# Nanobody design against a YlbF family regulator from Anaerotruncus

Target sequence: MDVIAMARQLGKALQQDEGYLRLMVAQQQNDADETLQALIGKFNLARINLNTELNKTDKDQARVTALNEEVRAVYGQIMDNENMAAYNKAKTEFDDTVDFVMQILRGSINGEDPDLIEKQSGCSGSCSSCSGCS

Starting nanobody (VHH), numbered sequentially along the chain: QVQLVESGGGLVQAGGSLRLSCAASGSISGAYAMGWYRQAPGKQRELVAAIIAFIGTEYADSVKGRFTLSRDNAKNTVYLQMNSLKPEDTAVYYCNVESDESYWGQGTQVTVSS

The predicted pose of the binder on its target:
């Protein structure tokens, strides 16, 4: 079987994946939420203003503090939005799927048996933290 | 309560490549920005690349097309792949995470010789 043909079939399977479809629906709902989009714009403007002030030689520390507080406050409002919460959940779930697919591909290229590559959740089932797990 | 550990800096000839890593201890699930800044001797610290929540990845104009920022969610690690390095890229590179507070690494030296 041709490797390129198999890669195209994988792409089609990913587009039919339930997690992918949930992510696409959640993204459309985010894009249609005018309140959410206005908050994202406010967040970006405050972040740009903060970065501009931070890059000045003679920065206004009170302005830095105020802009930093605004960035964090608007970030919180975005994360409290129901459509954003649904999007973040769907994004995480689909990213986990893609990460596992990529793990299988990288391991196979490195000579590992594709059938023995298991989803990374930590070291060999002994803890949830990766580095230094024994 | 996030600690950032950078690695991957060093000396390299112009045209070469380096890969910087920044591993975060503790949870960065609430982080809205993470990436790299740099500071050359006698200059202000400047943004190199950052992943920004809701917006995407931003690059300084001077590094676009040469540097690539990526994130490994499972390892709480951010990577900066630096290709086609130039002497003007010489600087101390700092990892940065913005969440409940602003967190900075201790910095890693990158030196590009001609």
């Amino acid at each position: 079987m041709d490797v390129i043909a198999m890669a195209r079939q994988l792409g089609k399977a990913l587009q039919q994946d339930e997690g992918y479809l949930r992510l696409m629906v959640a993204q459309q709902q985010n894009d249609a939420d005018e309140t959410l989009q206005a908050l994202i714009g406010k967040f970006n403007l405050a972040r740009i203003n903060l970065n501009t002030e931070l890059n000045k030689t003679d920065k206004d520390q009170a302005r830095v503090t105020a802009l930093n507080e605004e960035v964090r406050a608007v970030y919180g409002q975005i994360m409290d939005n129901e459509n954003m919460a649904a999007y973040n959940k769907a994004k995480t779930e689909f990213d986990d799927t893609v990460d596992f697919v990529m793990q299988i591909l990288r391991g196979s290229i490195n000579g590992e048996d594709p059938d023995l590559i298991e989803k990374q959740s930590g070291c060999s089932g002994s803890c949830s933290s990766c580095s230094g797990c024994s | 309560q996030v600690q950032l550990v950078e690695s991957g800096g060093g000396l390299v000839q112009a045209g070469g490549s380096l890969r910087l890593s920044c591993a975060a201890s503790g949870s960065i699930s609430g982080a809205y920005a993470m990436g790299w800044y740099r500071q050359a001797p006698g200059k202000q610290r400047e943004l190199v690349a950052a992943i920004i929540a809701f917006i995407g990845t931003e690059y300084a104009d001077s590094v676009k097309g040469r540097f690539t920022l990526s994130r490994d969610n499972a390892k709480n690690t951010v990577y900066l792949q630096m290709n086609s390095l130039k002497p003007e890229d010489t600087a101390v590179y700092y990892c940065n995470v913005e969440s409940d507070e602003s967190y900075w690494g201790q910095g890693t030296q990158v030196t590009v010789s001609s």

None of these binders has been made or assayed, and all structures and effects on binding are computed predictions.

## 1. Gly30Arg/Tyr32Phe/Ala53Phe

The mutant Gly30Arg/Tyr32Phe/Ala53Phe greatly underperforms the starting design in silico, so the latter remains the incumbent, the best design so far. In the incumbent, CDR1 Tyr32 packs against target Phe43, Val71, Arg72 and Tyr75, while Gly30 and CDR2 Ala53 only graze that patch. The mutant has no reliable pose. Large side chains at both small positions may crowd the interface, but their effect cannot be separated from the loss of the tyrosine hydroxyl.

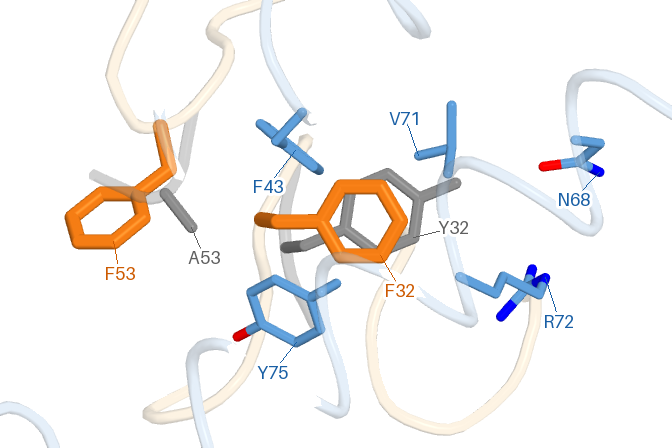
Tyr32Phe and Ala53Phe near target Phe43, Val71, Arg72 and Tyr75, with old side chains gray, new ones orange and target residues blue. The close-ups each come from a single predicted structure, whose polar contacts are dashed; the description keeps to bonds found in a majority of the models.

## 2. Ile52Met

Ile52Met is predicted to destabilize the complex severely. The incumbent's Ile52, in CDR2, rests against target Phe43 and Arg47, whereas the methionine mutant cannot be placed with confidence. Both side chains are hydrophobic, which suggests that the compact, branched shape of isoleucine matters.

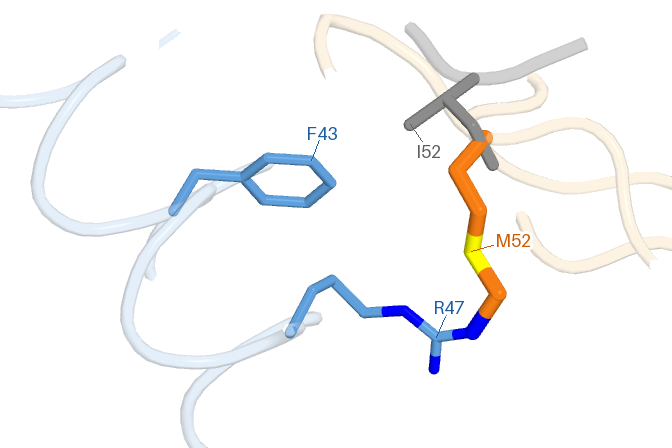
Ile52Met beside target Phe43 and Arg47.

## 3. Gly30Glu/Tyr32Glu/Ile55Glu

With Gly30Glu/Tyr32Glu/Ile55Glu, the nanobody underperforms by a wide margin in silico. The changes remove the Tyr32 ring and CDR2 Ile55, which lies against target Asn44, and put a charge next to target Tyr75. No dependable pose emerges. Carboxylates are costly to bury and are probably poor substitutes for this packing.

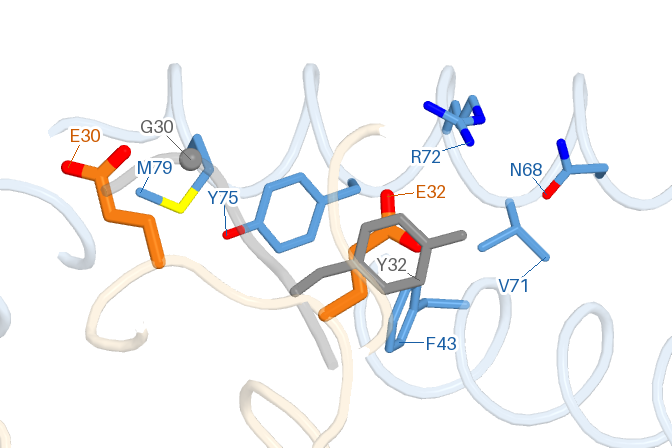
Tyr32Glu and Gly30Glu near target Phe43, Val71, Arg72 and Tyr75.

## 4. Ile52Gln/Glu98Leu/Glu101Met

Ile52Gln/Glu98Leu/Glu101Met underperforms the incumbent in silico. In CDR3, Glu98 forms a salt bridge with target Arg72 and Glu101 brushes the same residue; neither leucine nor methionine can pair with that charge. The mutant's pose is uncertain, and losing Ile52 could account for the result as readily as losing the acids.

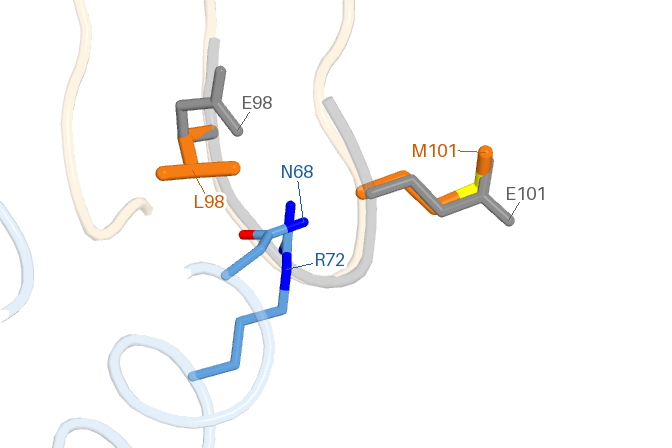
Glu98Leu and Glu101Met near target Asn68 and Arg72, with the mutant overlaid on the earlier design's pose.

## 5. Gly30Asn/Ser99Leu/Asp100Glu

Gly30Asn/Ser99Leu/Asp100Glu is predicted to stabilize the complex and becomes the incumbent. Binder Ser99 and Asp100 previously made backbone hydrogen bonds with target Arg72. In the shifted pose, Glu100 forms a salt bridge with Arg72 and a backbone hydrogen bond with target Asn68. Leu99 only skims target Leu50, and binder Asn30 touches Tyr75 as lightly as the glycine did.

Elsewhere, binder Glu98 takes over from Glu58 as the salt-bridge partner of target Arg47, Ala53 settles against target Phe43, and Ile55 reaches target Ile40. The longer acid at 100 may let CDR3 engage both arginines, although no change is tested separately.

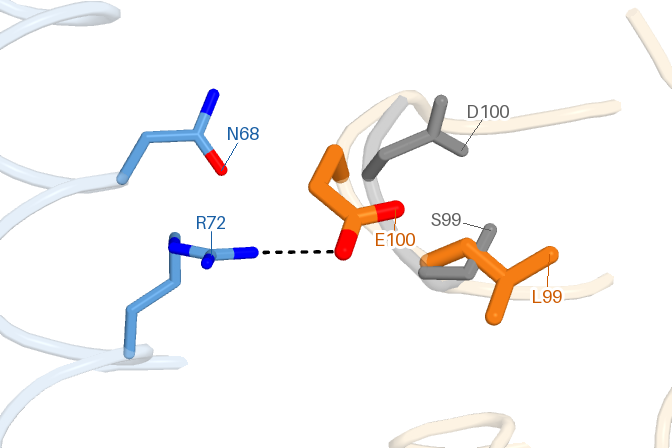
Asp100Glu and Ser99Leu with target Asn68 and Arg72, the earlier binder overlaid on the mutant's pose.

## 6. Phe54Trp

Phe54Trp is predicted to be strongly destabilizing. The incumbent's Phe54, in CDR2, sits in a hydrophobic pocket lined by target Ile40, Phe43, Tyr75, Ile78, Met79 and Met84. With tryptophan there is no convincing pose. The pocket appears closely matched to a phenyl ring, and the indole is probably too large.

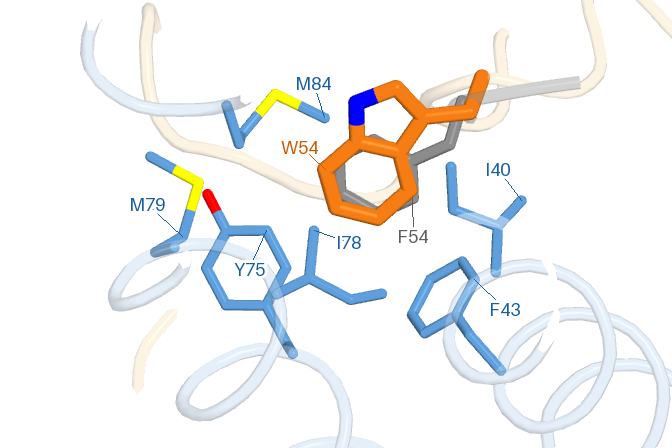
Phe54Trp among target Ile40, Phe43, Tyr75, Ile78, Met79 and Met84.

## 7. Ser102Arg

The Ser102Arg mutant outperforms the incumbent in silico and replaces it. Like the serine, CDR3 Arg102 hydrogen-bonds to target Asn51 and packs against target Leu54. Meanwhile, binder Glu98 stops packing on Asn51, and binder Trp104 loses a hydrogen bond to target Asn55. The longer side chain might cover Leu54 better, but the contacts do not explain the gain.

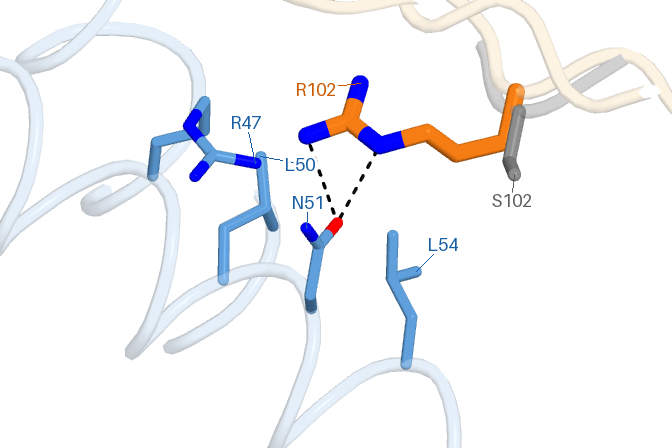
Ser102Arg near target Arg47, Leu50, Asn51 and Leu54, with the earlier binder overlaid on the mutant's pose.

## 8. Tyr32Glu

Tyr32Glu underperforms badly in silico. Glu32 still lies against target Phe43, Val71 and Tyr75, as the tyrosine does, and adds a salt bridge to target Arg72. However, the pose shifts: binder Glu100 loses its own bridge to Arg72, Glu98 loses a hydrogen bond to target Asn51, and Arg102 comes close to the like-charged target Arg47. The new salt bridge seems merely to replace an existing one, while a charge takes the place of a ring on a nonpolar patch.

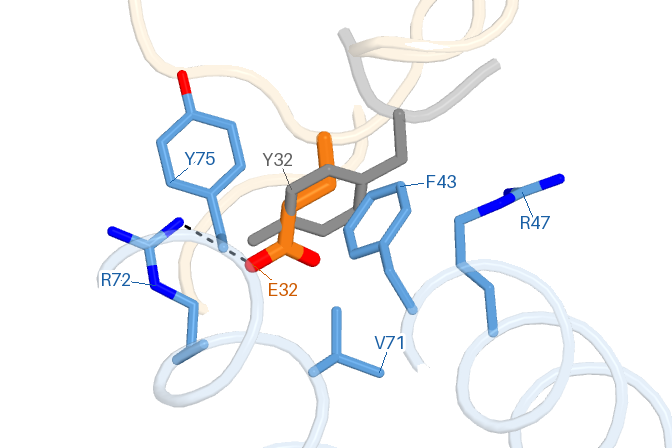
Tyr32Glu with target Phe43, Arg47, Val71, Arg72 and Tyr75.

## 9. Tyr32Pro/Ile55Val/Arg102Leu

The prediction for Tyr32Pro/Ile55Val/Arg102Leu is a less stable complex. Pro32 keeps target Phe43 and Val71 and meets Arg47 and Arg72, but gives up Tyr75. The shorter Val55 retains target Asn44 without reaching Ile40. Leu102 packs on target Leu54 but cannot hydrogen-bond to Asn51. The salt bridge from binder Glu100 to Arg72 also disappears, and any of these losses could contribute.

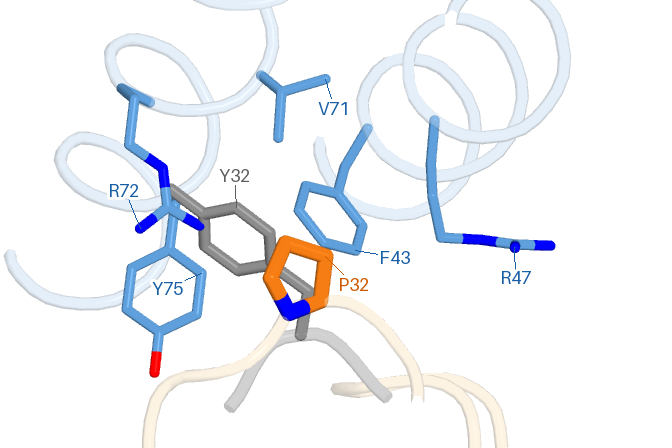
Tyr32Pro beside target Phe43, Arg47, Val71, Arg72 and Tyr75.

## 10. Phe54Leu/Glu98Ile/Glu100Asp

In silico, Phe54Leu/Glu98Ile/Glu100Asp falls far short of the incumbent. It takes the ring out of the target pocket, removes the acid that binds target Arg47 and Asn51, and shortens the one paired with Arg72. No trustworthy pose results. Both the hydrophobic and the charged contacts are plausibly weakened, in unknown proportions.

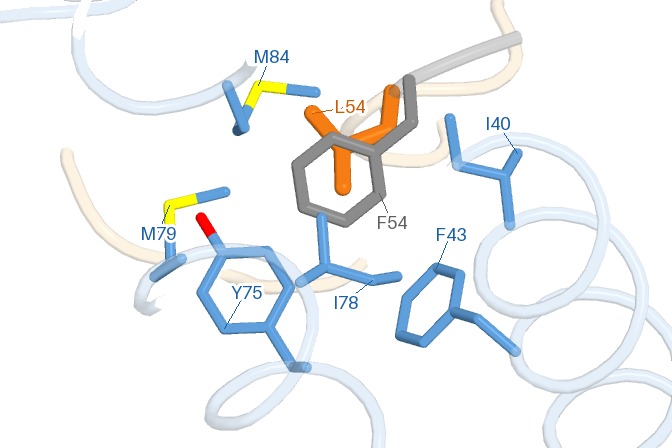
Phe54Leu among target Ile40, Phe43, Tyr75, Ile78, Met79 and Met84.

## 11. Asn30Glu/Ile52Phe/Ile55Arg

Asn30Glu/Ile52Phe/Ile55Arg is expected to destabilize the complex greatly. In the incumbent, Ile52 packs on target Arg47, Ile55 covers target Ile40 and Asn44, and Asn30 is peripheral. The mutant's placement is unresolved. Phe52 may not fit the isoleucine's space, and Arg55 would bring a positive charge to a partly nonpolar surface near Arg47.

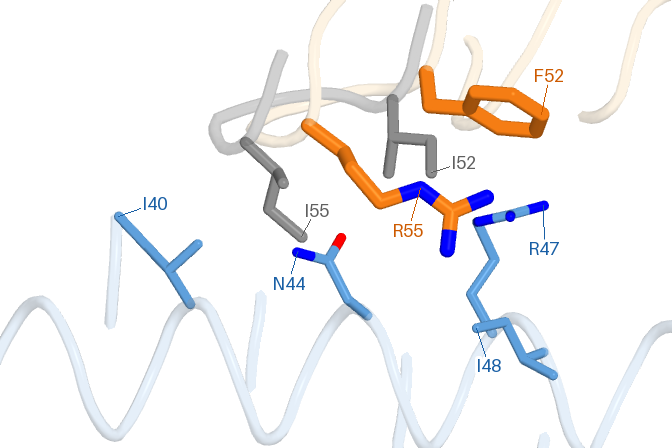
Ile55Arg and Ile52Phe near target Ile40, Asn44, Arg47 and Ile48.

## 12. Ile52Asp/Phe54Leu/Ile55Val

Ile52Asp/Phe54Leu/Ile55Val underperforms heavily in silico. All three changes reduce the hydrophobic surface that CDR2 offers to the target's pocket and to Ile40, Asn44 and Arg47. Aspartate could in principle pair with Arg47, but the mutant has no credible pose to support such a contact.

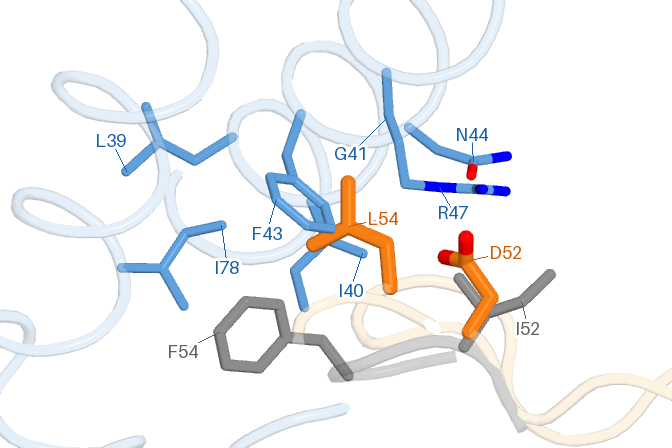
Phe54Leu and Ile52Asp near target Ile40, Phe43, Asn44 and Arg47, with the mutant overlaid on the earlier design's pose.

## 13. Asn30Pro/Tyr32Ser/Phe54Met

A large loss of stability is predicted for Asn30Pro/Tyr32Ser/Phe54Met. Binder Tyr32 and Phe54 both pack against target Phe43 and Tyr75, and this mutant, whose pose is undetermined, has neither ring. Serine is probably too small and methionine too flexible to substitute, while proline may also alter the CDR1 backbone.

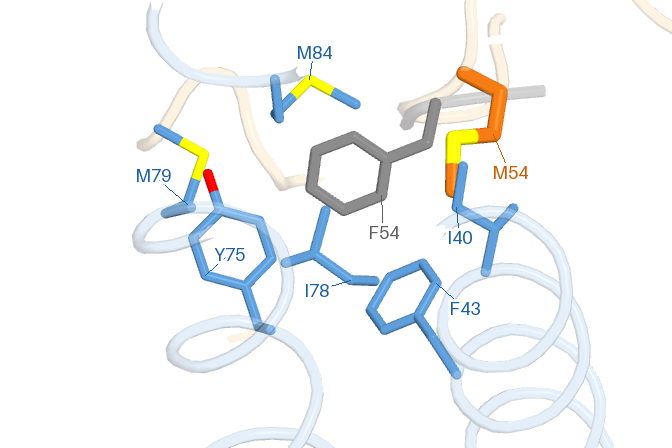
Phe54Met among target Ile40, Phe43, Tyr75, Ile78, Met79 and Met84, with the mutant overlaid on the earlier design's pose.

## 14. Tyr32Phe/Glu100Leu/Arg102Ser

The mutant Tyr32Phe/Glu100Leu/Arg102Ser markedly underperforms in silico. Phe32 preserves the tyrosine's packing on target Phe43, Val71 and Tyr75, but the pose moves. Leu100 only brushes target Arg72 where glutamate formed a salt bridge, and Ser102 makes no lasting contact in place of those with target Asn51 and Leu54. The contacts point toward CDR3, without clearing Tyr32Phe.

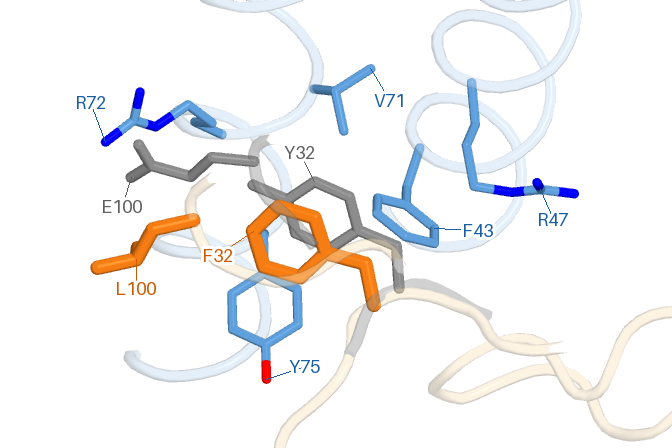
Tyr32Phe and Glu100Leu near target Phe43, Arg47, Val71, Arg72 and Tyr75.

## 15. Tyr32Met/Phe54Met/Ile55Tyr

Tyr32Met/Phe54Met/Ile55Tyr leaves the modelled complex far less stable. Flexible chains replace the rings that meet target Phe43 and Tyr75, and a bulky ring replaces the isoleucine on target Ile40 and Asn44. No clear pose is found. Hydrophobic character is broadly retained, so the likelier problem is shape.

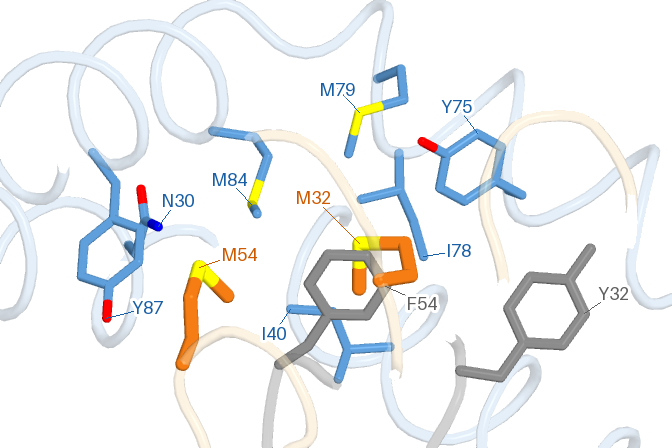
Phe54Met and Tyr32Met near target Ile40, Tyr75, Ile78, Met79 and Met84.

## 16. Phe54Ile

On its own, Phe54Ile is predicted to destabilize the complex sharply. The phenyl ring reaches across the pocket from target Ile40 to Met84, whereas the isoleucine mutant has no well-defined pose. A shorter, branched side chain presumably cannot fill a site suited to a flat ring.

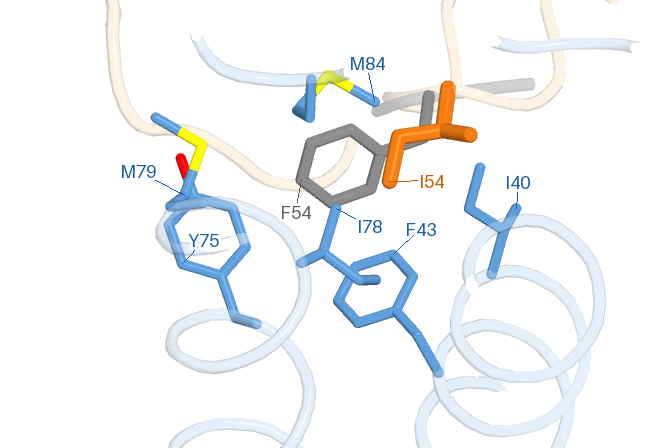
Phe54Ile among target Ile40, Tyr75, Ile78, Met79 and Met84, with the mutant overlaid on the earlier design's pose.

## 17. Ile52Gly

Ile52Gly substantially underperforms the incumbent in silico. Glycine loses the packing on target Arg47 and makes no steady contact of its own. As the pose shifts, binder Ala53 leaves target Phe43, and Ile55 leaves target Ile40 and Asn44. This suggests that Ile52 also helps position its CDR2 neighbors, a role consistent with the poor showing of Ile52Met.

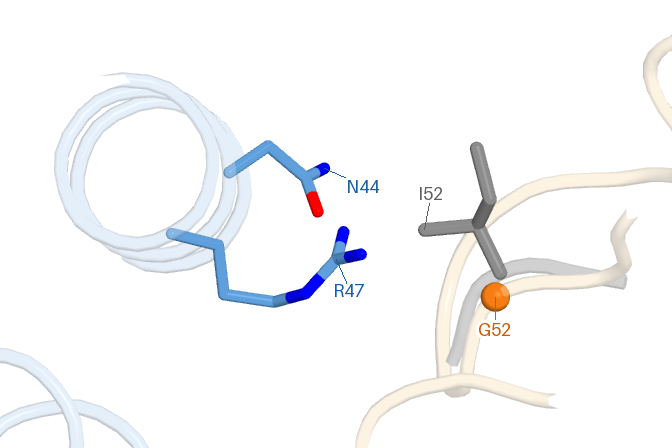
Ile52Gly beside target Asn44 and Arg47.

## 18. Phe54Tyr

For Phe54Tyr, the computed destabilization is large. The change adds only a hydroxyl to the ring that occupies the target's hydrophobic pocket, yet the mutant cannot be positioned reliably. The pocket probably lacks either the room or a hydrogen-bonding partner for that group.

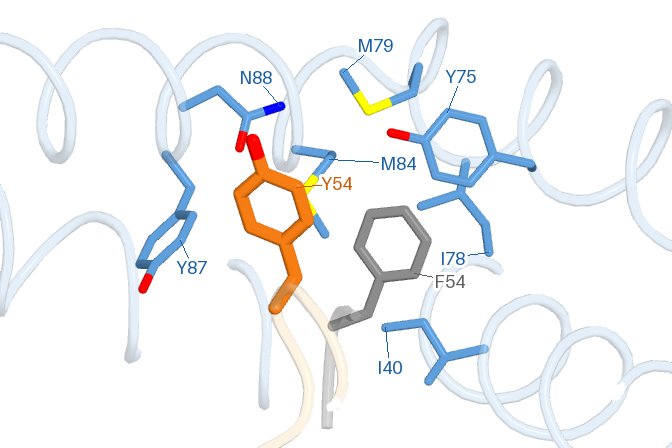
Phe54Tyr near target Ile40, Tyr75, Ile78, Met79 and Met84, with the mutant overlaid on the earlier design's pose.

## Final design and target preferences

The best design is mutant 7, which carries Gly30Asn/Ser99Leu/Asp100Glu/Ser102Arg. It far outperforms the starting nanobody in silico, although its predicted interface is only moderately confident.

Final sequence: QVQLVESGGGLVQAGGSLRLSCAASGSISNAYAMGWYRQAPGKQRELVAAIIAFIGTEYADSVKGRFTLSRDNAKNTVYLQMNSLKPEDTAVYYCNVELEERYWGQGTQVTVSS

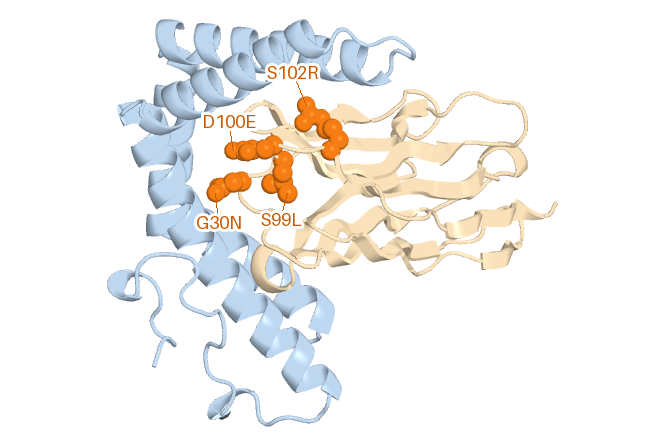
The whole final complex, with the target pale blue, the binder pale orange and side chains that differ from the start as orange spheres.

The predictions favor closely fitted hydrophobic packing on the target's helices. Binder position 54 prefers phenylalanine in the pocket formed by target Ile40, Phe43, Tyr75, Ile78, Met79 and Met84. Tryptophan, tyrosine and isoleucine each do much worse alone, and leucine and methionine appear only in underperforming combinations. Position 52 favors isoleucine against target Arg47, and position 32 favors tyrosine against target Phe43, Val71 and Tyr75. Ala53 on target Phe43 and Ile55 on target Ile40 and Asn44 complete the patch, though neither is changed in isolation.

Beside this patch, the predictions favor glutamates at binder positions 98 and 100, paired with target Arg47 and Arg72, a preference that rests on combined changes. Arginine is preferred over serine at 102, next to target Asn51 and Leu54. The changes to avoid are those that reshape the side chains at 52 or 54, put an acid at 32, or remove the CDR3 partners of the two target arginines.